Mutating a helical minibinder against a bacterial cyclic nucleotide-binding domain protein

The starting design was a 79-residue minibinder that laid two helices across a largely helical face of the target, a bacterial cyclic nucleotide-binding domain-containing protein. All structures and rankings here were computed, and none was checked by experiment.

Target sequence: MDLSLLKHLPAVAFAPGQVVITEGQPLAGLYFLESGEVEVLKEGELIAEVYEPGAVFGDMAFLLGTTPTATVKALTETVFRHVSDPAVFFATTPGVALHTATILARRLDSLNRYLVDIKHQFRDRSDHLGMIDEMLDALMHKHPRNIPRRPQDD

Starting design: NDDNKEALRLARIIARLLEETEESMRDIPRQIEEIEDDDDDDDEEELEEIGEELEDLADSKEEITKKLKKLLEILKKSQ

Modelled complex:
């Protein structure tokens, strides 16, 4: 996505320690990080520190149609570009759909890494828990569908 | 336009499947610890239940992959 497209959006600023998005509260739209650093907290646990310009927040709550599942808090003085109507933004802004697909693909890759991590925890176990490695090995070698004959789902 | 609407619909379905799959995955380590901590004779049934959950996870991953490929195909056409 071309970040220059964000320059026409309103800028909103947050001081260190201010909460940008609160887990469980109504979403006010999307926030694209322009400058500064934030931390992301889920159920009180720190899950990420983010400083990359162009990072987006609130996108998953928008896609899910739910309240945010994580809190975003400014670590430093932080500026975002704010999108008040994400559905319109998605429909009218070039490259947003591909950017969204990239985010979803990264989450799928994280699921794969999680399964590998579980497999490695139980590798070479000689007790009953060693079966977890074998079960995951069999399941993870299951091929992605190469030639599915199923119709699409819409 | 219709391709953007379809892309958004698929993105929402994928996001939901990811969220559901991630929630199921978070409980597996706890279930495994319960087997390790529990000295009773039910370990085989408990392992079979975890195996079924792992199979459901693998099936969910495959479905997410399929829908993501479809989303990318729509985006390629809509240039």
């Amino acid at each position: 996505m071309d970040l220059s497209l964000l320059k026409h959006l309103p800028a909103v600023a947050f001081a260190p320690g201010q909460v940008v998005i609160t887990e469980g509260q109504p979403l006010a739209g999307l926030y694209f990080l322009e400058s500064g650093e934030v931390e992301v907290l889920k159920e009180g646990e720190l899950i990420a520190e983010v400083y990359e310009p162009g990072a987006v927040f609130g996108d998953m709550a928008f896609l899910l149609g739910t309240t945010p599942t994580a809190t975003v808090k400014a670590l430093t003085e932080t500026v975002f570009r704010h999108v008040s109507d994400p559905a319109v933004f998605f429909a009218t802004t070039p490259g947003v759909a591909l950017h969204t697909a990239t985010i979803l693909a990264r989450r799928l890759d994280s699921l794969n890494r999680y399964l590998v991590d579980i497999k490695h925890q139980f590798r070479d176990r000689s007790d009953h828990l060693g079966m977890i490695d074998e079960m995951l090995d069999a399941l993870m070698h299951k091929h992605p569908r190469n030639i599915p004959r199923r119709p699409q789902d819409d | 336009n219709d391709d953007n609407k379809e892309a958004l619909r698929l993105a929402r379905i994928i996001a939901r499947l990811l969220e559901e799959t991630e929630e199921s995955m978070r409980d597996i380590p706890r279930q495994i610890e319960e087997i390790e901590d529990d000295d009773d004779d039910d370990d085989e049934e408990e392992l079979e239940e975890i195996g079924e959950e792992l199979e459901d996870l693998a099936d969910s991953k495959e479905e997410i992959t399929k829908k993501l490929k479809k989303l990318l195909e729509i985006l390629k056409k809509s240039q």

The binder's first helix ran from target F62, L63 and F90, past L104, R107 and Y114, to F122 and L129. Its second returned along target I132, L139, L108 and A97. Most contacts were hydrophobic, with salt bridges to target R107, R125 and K142.

Each round mutated the working design, initially this one, and was carried forward only if it ranked higher. Below, mutated positions belong to the binder and the residues they touch to the target.

Round 1 tried E6H+D43L+K67W. D43 lay against target H128, while E6 and K67 had no lasting partners. The ranking held level. L43 still met H128, and H6 and W67 stayed clear of the target, which probably explains the indifference.

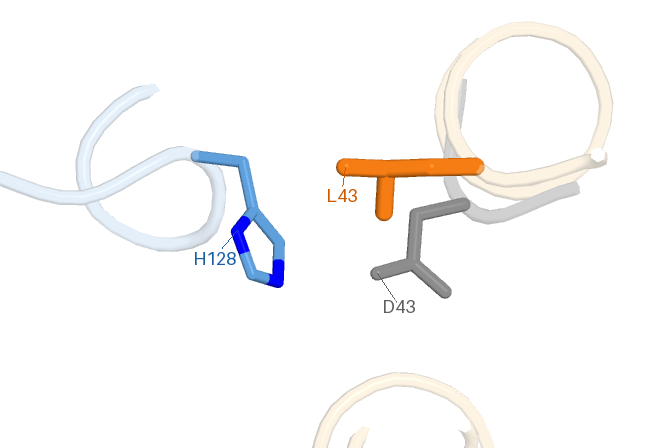
D43L beside target H128, with the old side chain gray, the new one orange and target residues blue. Here and below, any dashes link polar atoms that lie close in one sampled model; only those that persist from model to model count as bonds in the text.

Round 2 made E22R+I32L+K67R. E22 paired with target R107 and touched L111, I32 met F122, L129 and I132, and K67 was free. This variant ranked lower. Binder E19 and R22 both lacked a bridge to R107, and L32 left L129. Placing a positive charge beside the target's arginine was a plausible cause.

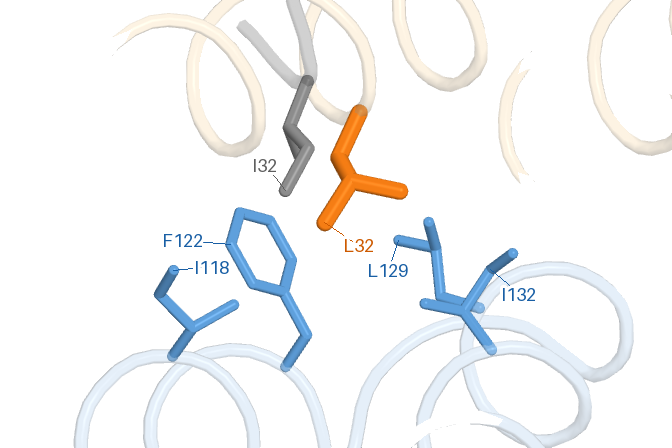
I32L with target I118, F122, L129 and I132.

In round 3, N4Y+P29F+I64F replaced a hydrogen bond to the backbone of target A91 and contacts with Y114 and L108, respectively. The design ranked much lower. No reliable binding arrangement emerged, so contacts could not explain the result, though the added aromatic bulk may have been hard to fit.

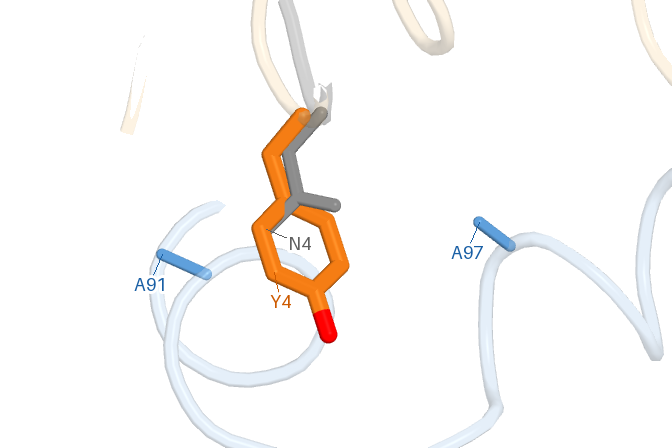
N4Y with target A91 and A97.

Round 4 tested A7Y+E63Q+L75D. A7 grazed target F90 and A97, E63 had no partner, and L75 rested on A97 and L98. It ranked far below the working design. Y7 reached A97 and T100, while D75 lost L98. A carboxylate on that nonpolar patch was probably costly, although the tyrosine could have contributed.

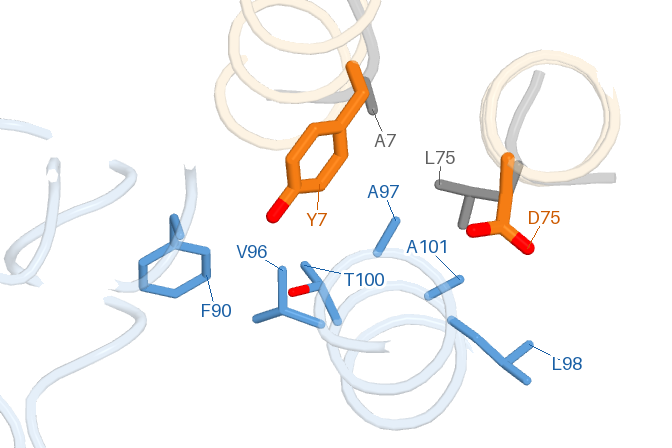
A7Y and L75D with target F90, A97, L98 and T100.

Round 5 brought I14T+I28L+I32E. I14 touched target L104, I28 brushed I118, and I32 met F122, L129 and I132. The ranking was essentially unchanged. T14 kept L104 and L28 remained peripheral, but E32 left the interface. New hydrogen bonds, from binder R12 to the target F62 backbone and binder E46 to target H128, may have compensated.

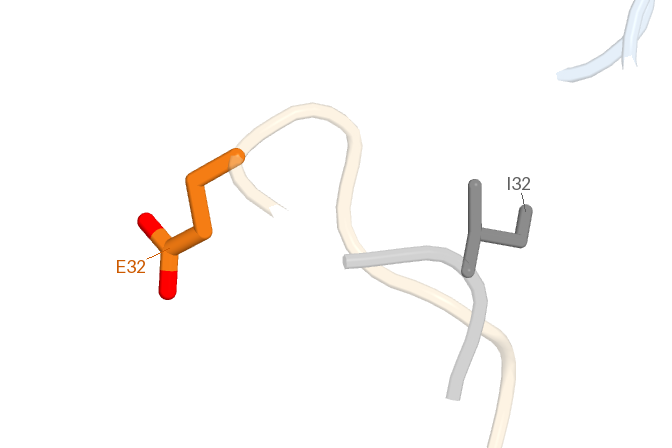
I32E, with the old binder laid onto the new pose and no target residue near enough to draw.

Round 6 combined M25F+I32W+L71F. M25 lay across target L111, Y114 and L115, I32 sat by F122, L129 and I132, and L71 covered A101. The result ranked lower. W32 kept the old partners and F71 added A97, but F25 retained only a backbone hydrogen bond to Y114. Binder I35 and E36 also lost target L129, suggesting that the rings disturbed the surrounding fit.

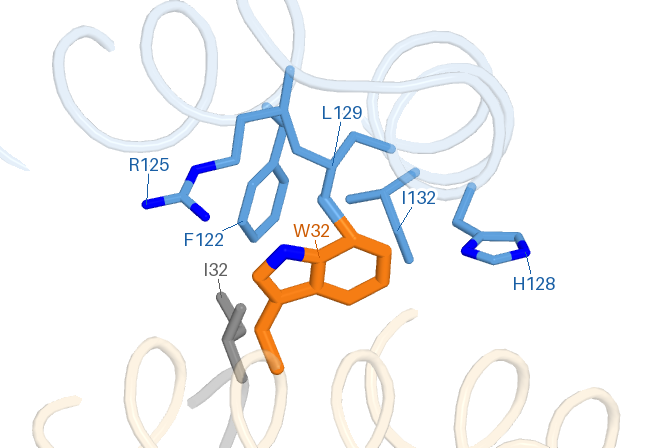
I32W with target F122, L129 and I132.

Round 7 was E6Q+R12A+L72Q. E6 was free, R12 lay along target F62 and L63, and L72 skimmed L98 and A101. This design ranked much lower. A12 only grazed L63 and L64, Q72 only L98, and binder L8 lost target F62. Removing the long side chain at 12 probably left that patch poorly covered.

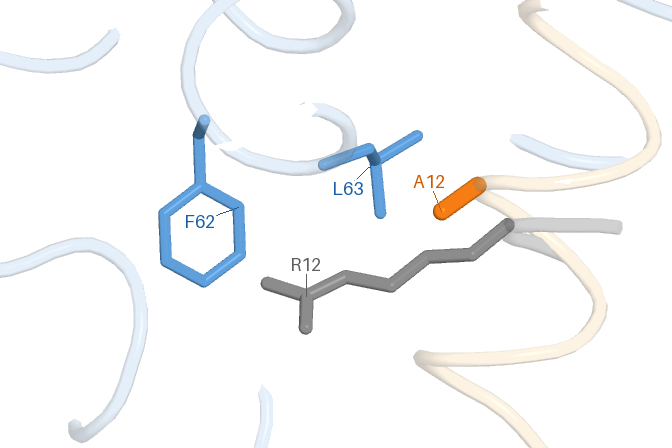
R12A with target F62 and L63.

Round 8 introduced R12K+E36A+L75I. R12 covered target F62 and L63, E36 bridged to R125 and touched L129, and L75 met A97 and L98. The variant ranked higher and became the working design. K12 and I75 kept their predecessors' partners, A36 gave up the bridge, and binder A7 settled against target F90. The bridge was evidently dispensable, but the contacts did not reveal which mutation helped.

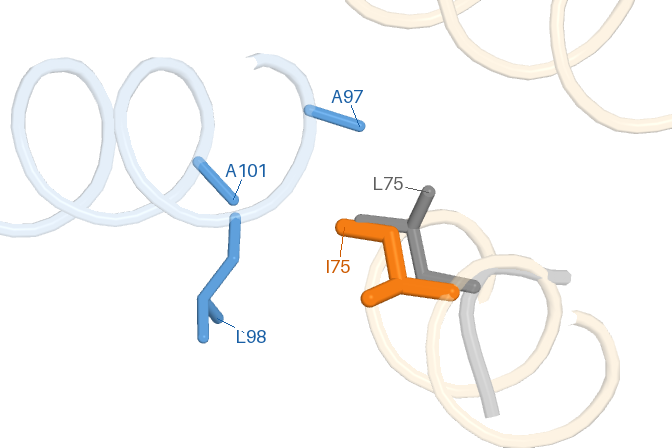
L75I with target A97, L98 and A101.

Round 9 applied L8F+K12M+L57A. L8 sat among target F62, A87 and F90, K12 on F62 and L63, and L57 on L115. The ranking came out lower. F8 added L63, but M12 lost F62, A57 hardly reached L115, and binder A7 left target F90. The larger ring apparently could not offset thinner coverage elsewhere.

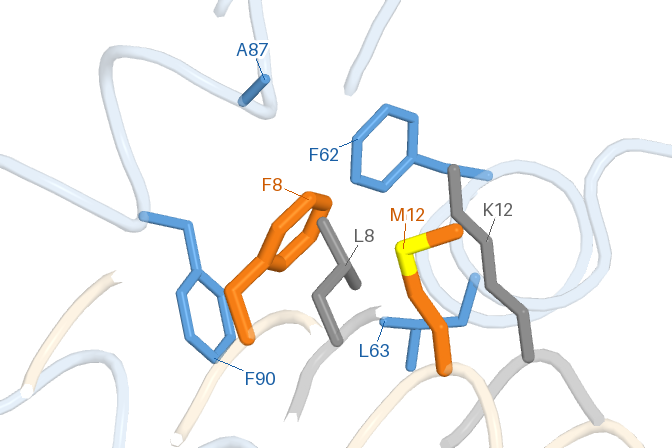
L8F and K12M with target F62, L63, A87 and F90.

Round 10 changed the same residues, with the same starting contacts, through L8Q+K12S+L57F. It ranked lower than the working design. Q8 lost target A87, and S12 traded its packing for a hydrogen bond to the L63 backbone. F57 added L111, while binder M25 lost target L111 and L115, perhaps displaced by the ring. Polar replacements at 8 and 12 probably suited their hydrophobic patch poorly.

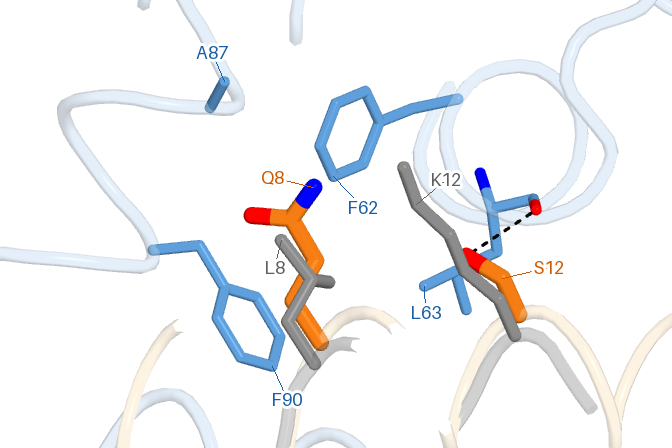
L8Q and K12S with target F62, L63, A87 and F90.

Round 11 tried K12L+E22R+E55D. K12 touched target F62 and L63, E22 met R107 and L111, and E55 leaned on L139. A lower ranking followed. L12 lost F62, R22 forfeited the salt bridge, and the shorter D55 fell away from the target. This echoed round 2 at position 22 and hinted that hydrophobicity alone was insufficient at 12.

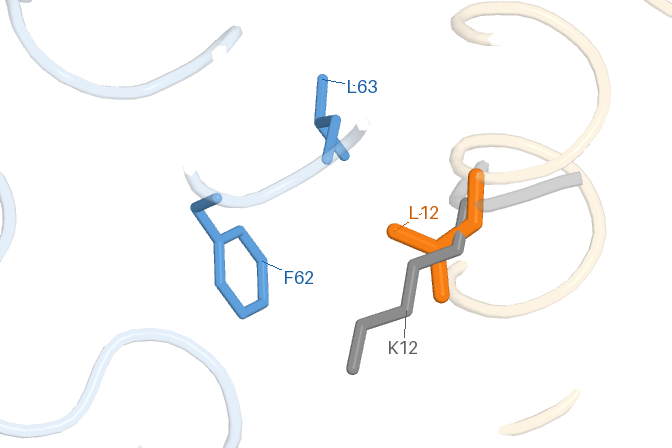
K12L with target F62 and L63.

Round 12 made A15G+E55A+E62M. A15 nestled against target L63 and L64, E55 against L139, and E62 against H143. The design ranked lower. M62 kept H143, but G15 and A55 made only glancing contacts, and binder M25 and L57 lost target L115. Glycine probably left a gap and may have loosened the helix.

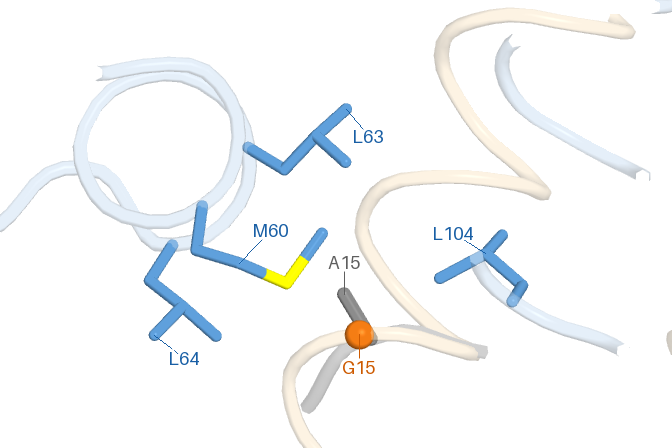
A15G with target M60, L63, L64 and L104.

Round 13 tested N4A+I32L+A58D. N4 hydrogen-bonded to the target A91 backbone, I32 touched F122 and I132, and A58 met L139. This combination ranked higher and took over as the working design. A4 lost the hydrogen bond, L32 lay against Q121, F122 and R125, and D58 formed a salt bridge with K119. Binder M25 also gained target I118. The new charge pair was a plausible contributor, particularly as I32L had appeared in a lower-ranked design in round 2, but it was never isolated.

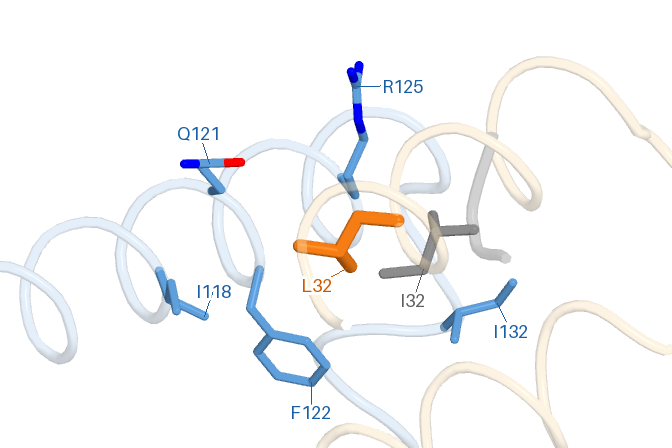
I32L with target I118, Q121, F122, R125 and I132.

Round 14 brought M25W+D43E+K61N. M25 spanned target L111, Y114, L115 and I118, D43 touched L129, and K61 lay along L111 and N112. It ranked far lower. The binder shifted, with W25 leaving I118 and reaching K142, H143 and P144. E43 kept L129 and N61 only N112, while binder L8 and L18 lost target F62 and L104, respectively. Tryptophan may have been too large for the original seating.

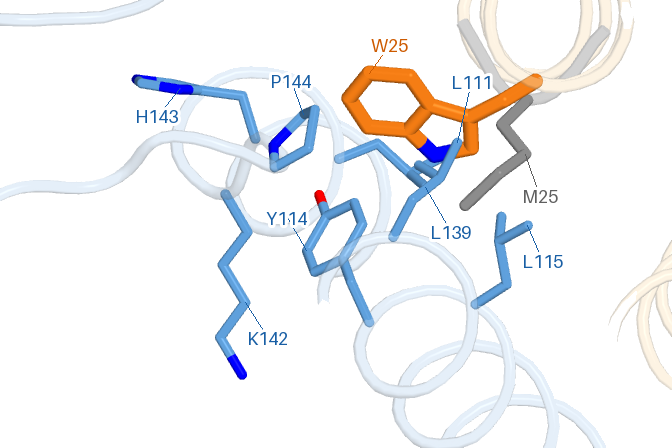
M25W with target L111, Y114, L115, K142, H143 and P144.

Round 15 combined L18I+E48P+E52W. L18 contacted target L104, R107 and L108, whereas E48 and E52 had no steady partners. The ranking stayed about where it was. I18 lost L108 but kept the rest. P48 and W52 remained off the interface, which may explain why even such drastic substitutions were tolerated.

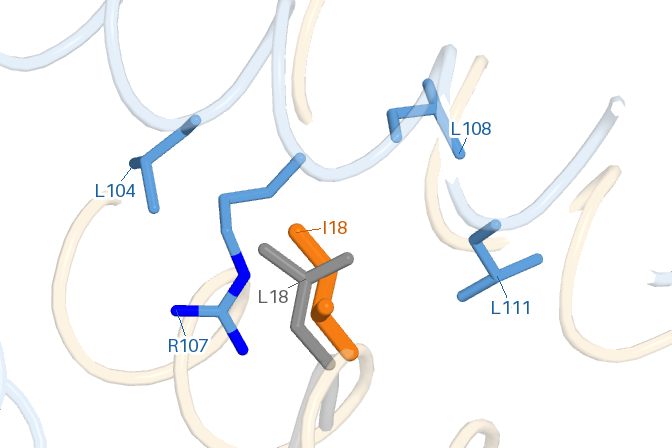
L18I with target L104, R107, L108 and L111.

Round 16 was L18D+M25Y+A36D. L18 met target L104, R107 and L108, M25 covered L111, Y114, L115 and I118, and A36 touched R125. The variant ranked roughly level with the working design. D18 lost the leucines but took over the R107 bridge from binder E19, possibly offsetting the loss. Y25 kept all but L115, so a ring could fit there, and D36 merely brushed L129.

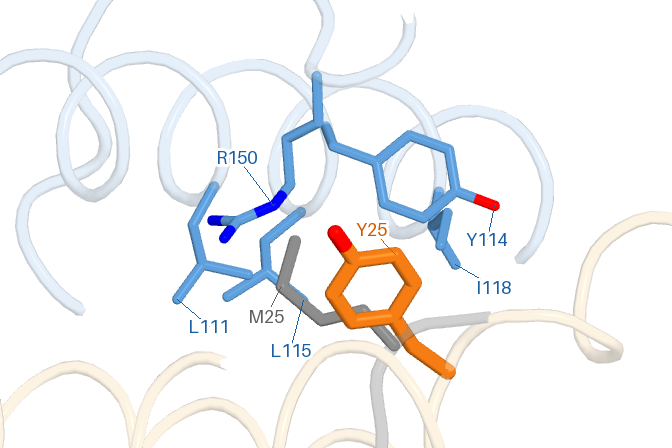
M25Y with target L111, Y114, L115 and I118.

Round 17 applied L32Y+D58Y+D59E. L32 lay against target Q121, F122 and R125, D58 paired with K119, and D59 was free. The outcome was a lower rank. Y32 met F122 and I132, Y58 turned to L139, M140 and H143, and E59 stayed free. Binder M25, I28 and P29 all left target I118. The new packing apparently did not repay that loss and the broken salt bridge.

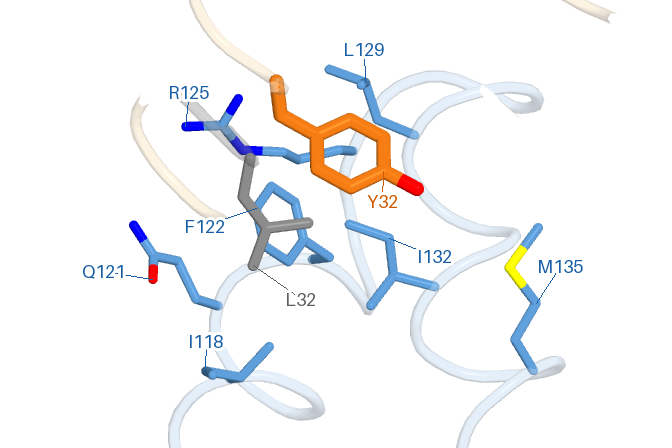
L32Y with target I118, Q121, F122, R125 and I132.

Round 18 made A15L+D58K+I75T. A15 fitted against target L63 and L64, D58 bridged to K119, and I75 rested on A97 and L98. The design ranked much lower. The binder moved, with L15 also reaching M60 and L104, K58 meeting L139 instead of K119, and T75 keeping its partners. Crowding at 15, charge reversal at 58 and added polarity at 75 could each have contributed.

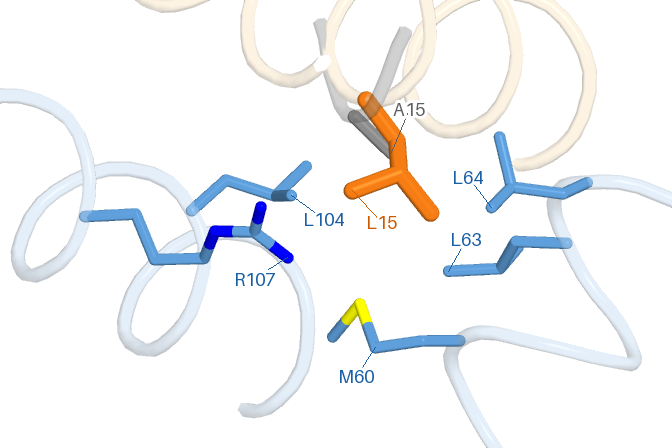
A15L with target M60, L63, L64 and L104.

The best design was the one from round 13, carrying N4A+R12K+I32L+E36A+A58D+L75I. It ranked far higher than the start, with a confidently predicted interface.

Final design: NDDAKEALRLAKIIARLLEETEESMRDIPRQLEEIADDDDDDDEEELEEIGEELEDLDDSKEEITKKLKKLLEIIKKSQ

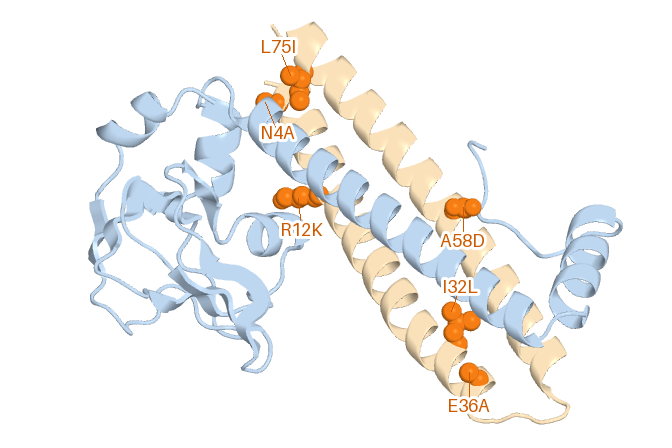
The final complex, with the target pale blue, the binder pale orange and side chains that differ from the start shown as orange spheres.

Because mutations always came in groups, the preferences at individual positions remain inferences. The predictions favored a long hydrophobic interface made from moderately sized side chains. At target F62, L63, L64 and F90, that meant leucine at binder position 8, a long basic residue at 12 and alanine at 15. Methionine at 25 and leucine at 57 suited the patch around target L115, although tyrosine was tolerated at 25. Leucine at 32 lay against target F122, and isoleucine or leucine at 75 suited A97 and L98. Acidic residues were favored at binder 22, facing target R107, and at 58, facing K119.

Binder positions 18 and 36 and those off the interface were more forgiving. The predictions argued against positive charges at 22 or 58, polar residues at 75, glycine or leucine at 15, tryptophan at 25 and large rings at 32. Reaching more target residues was no advantage in the models when it unseated contacts elsewhere.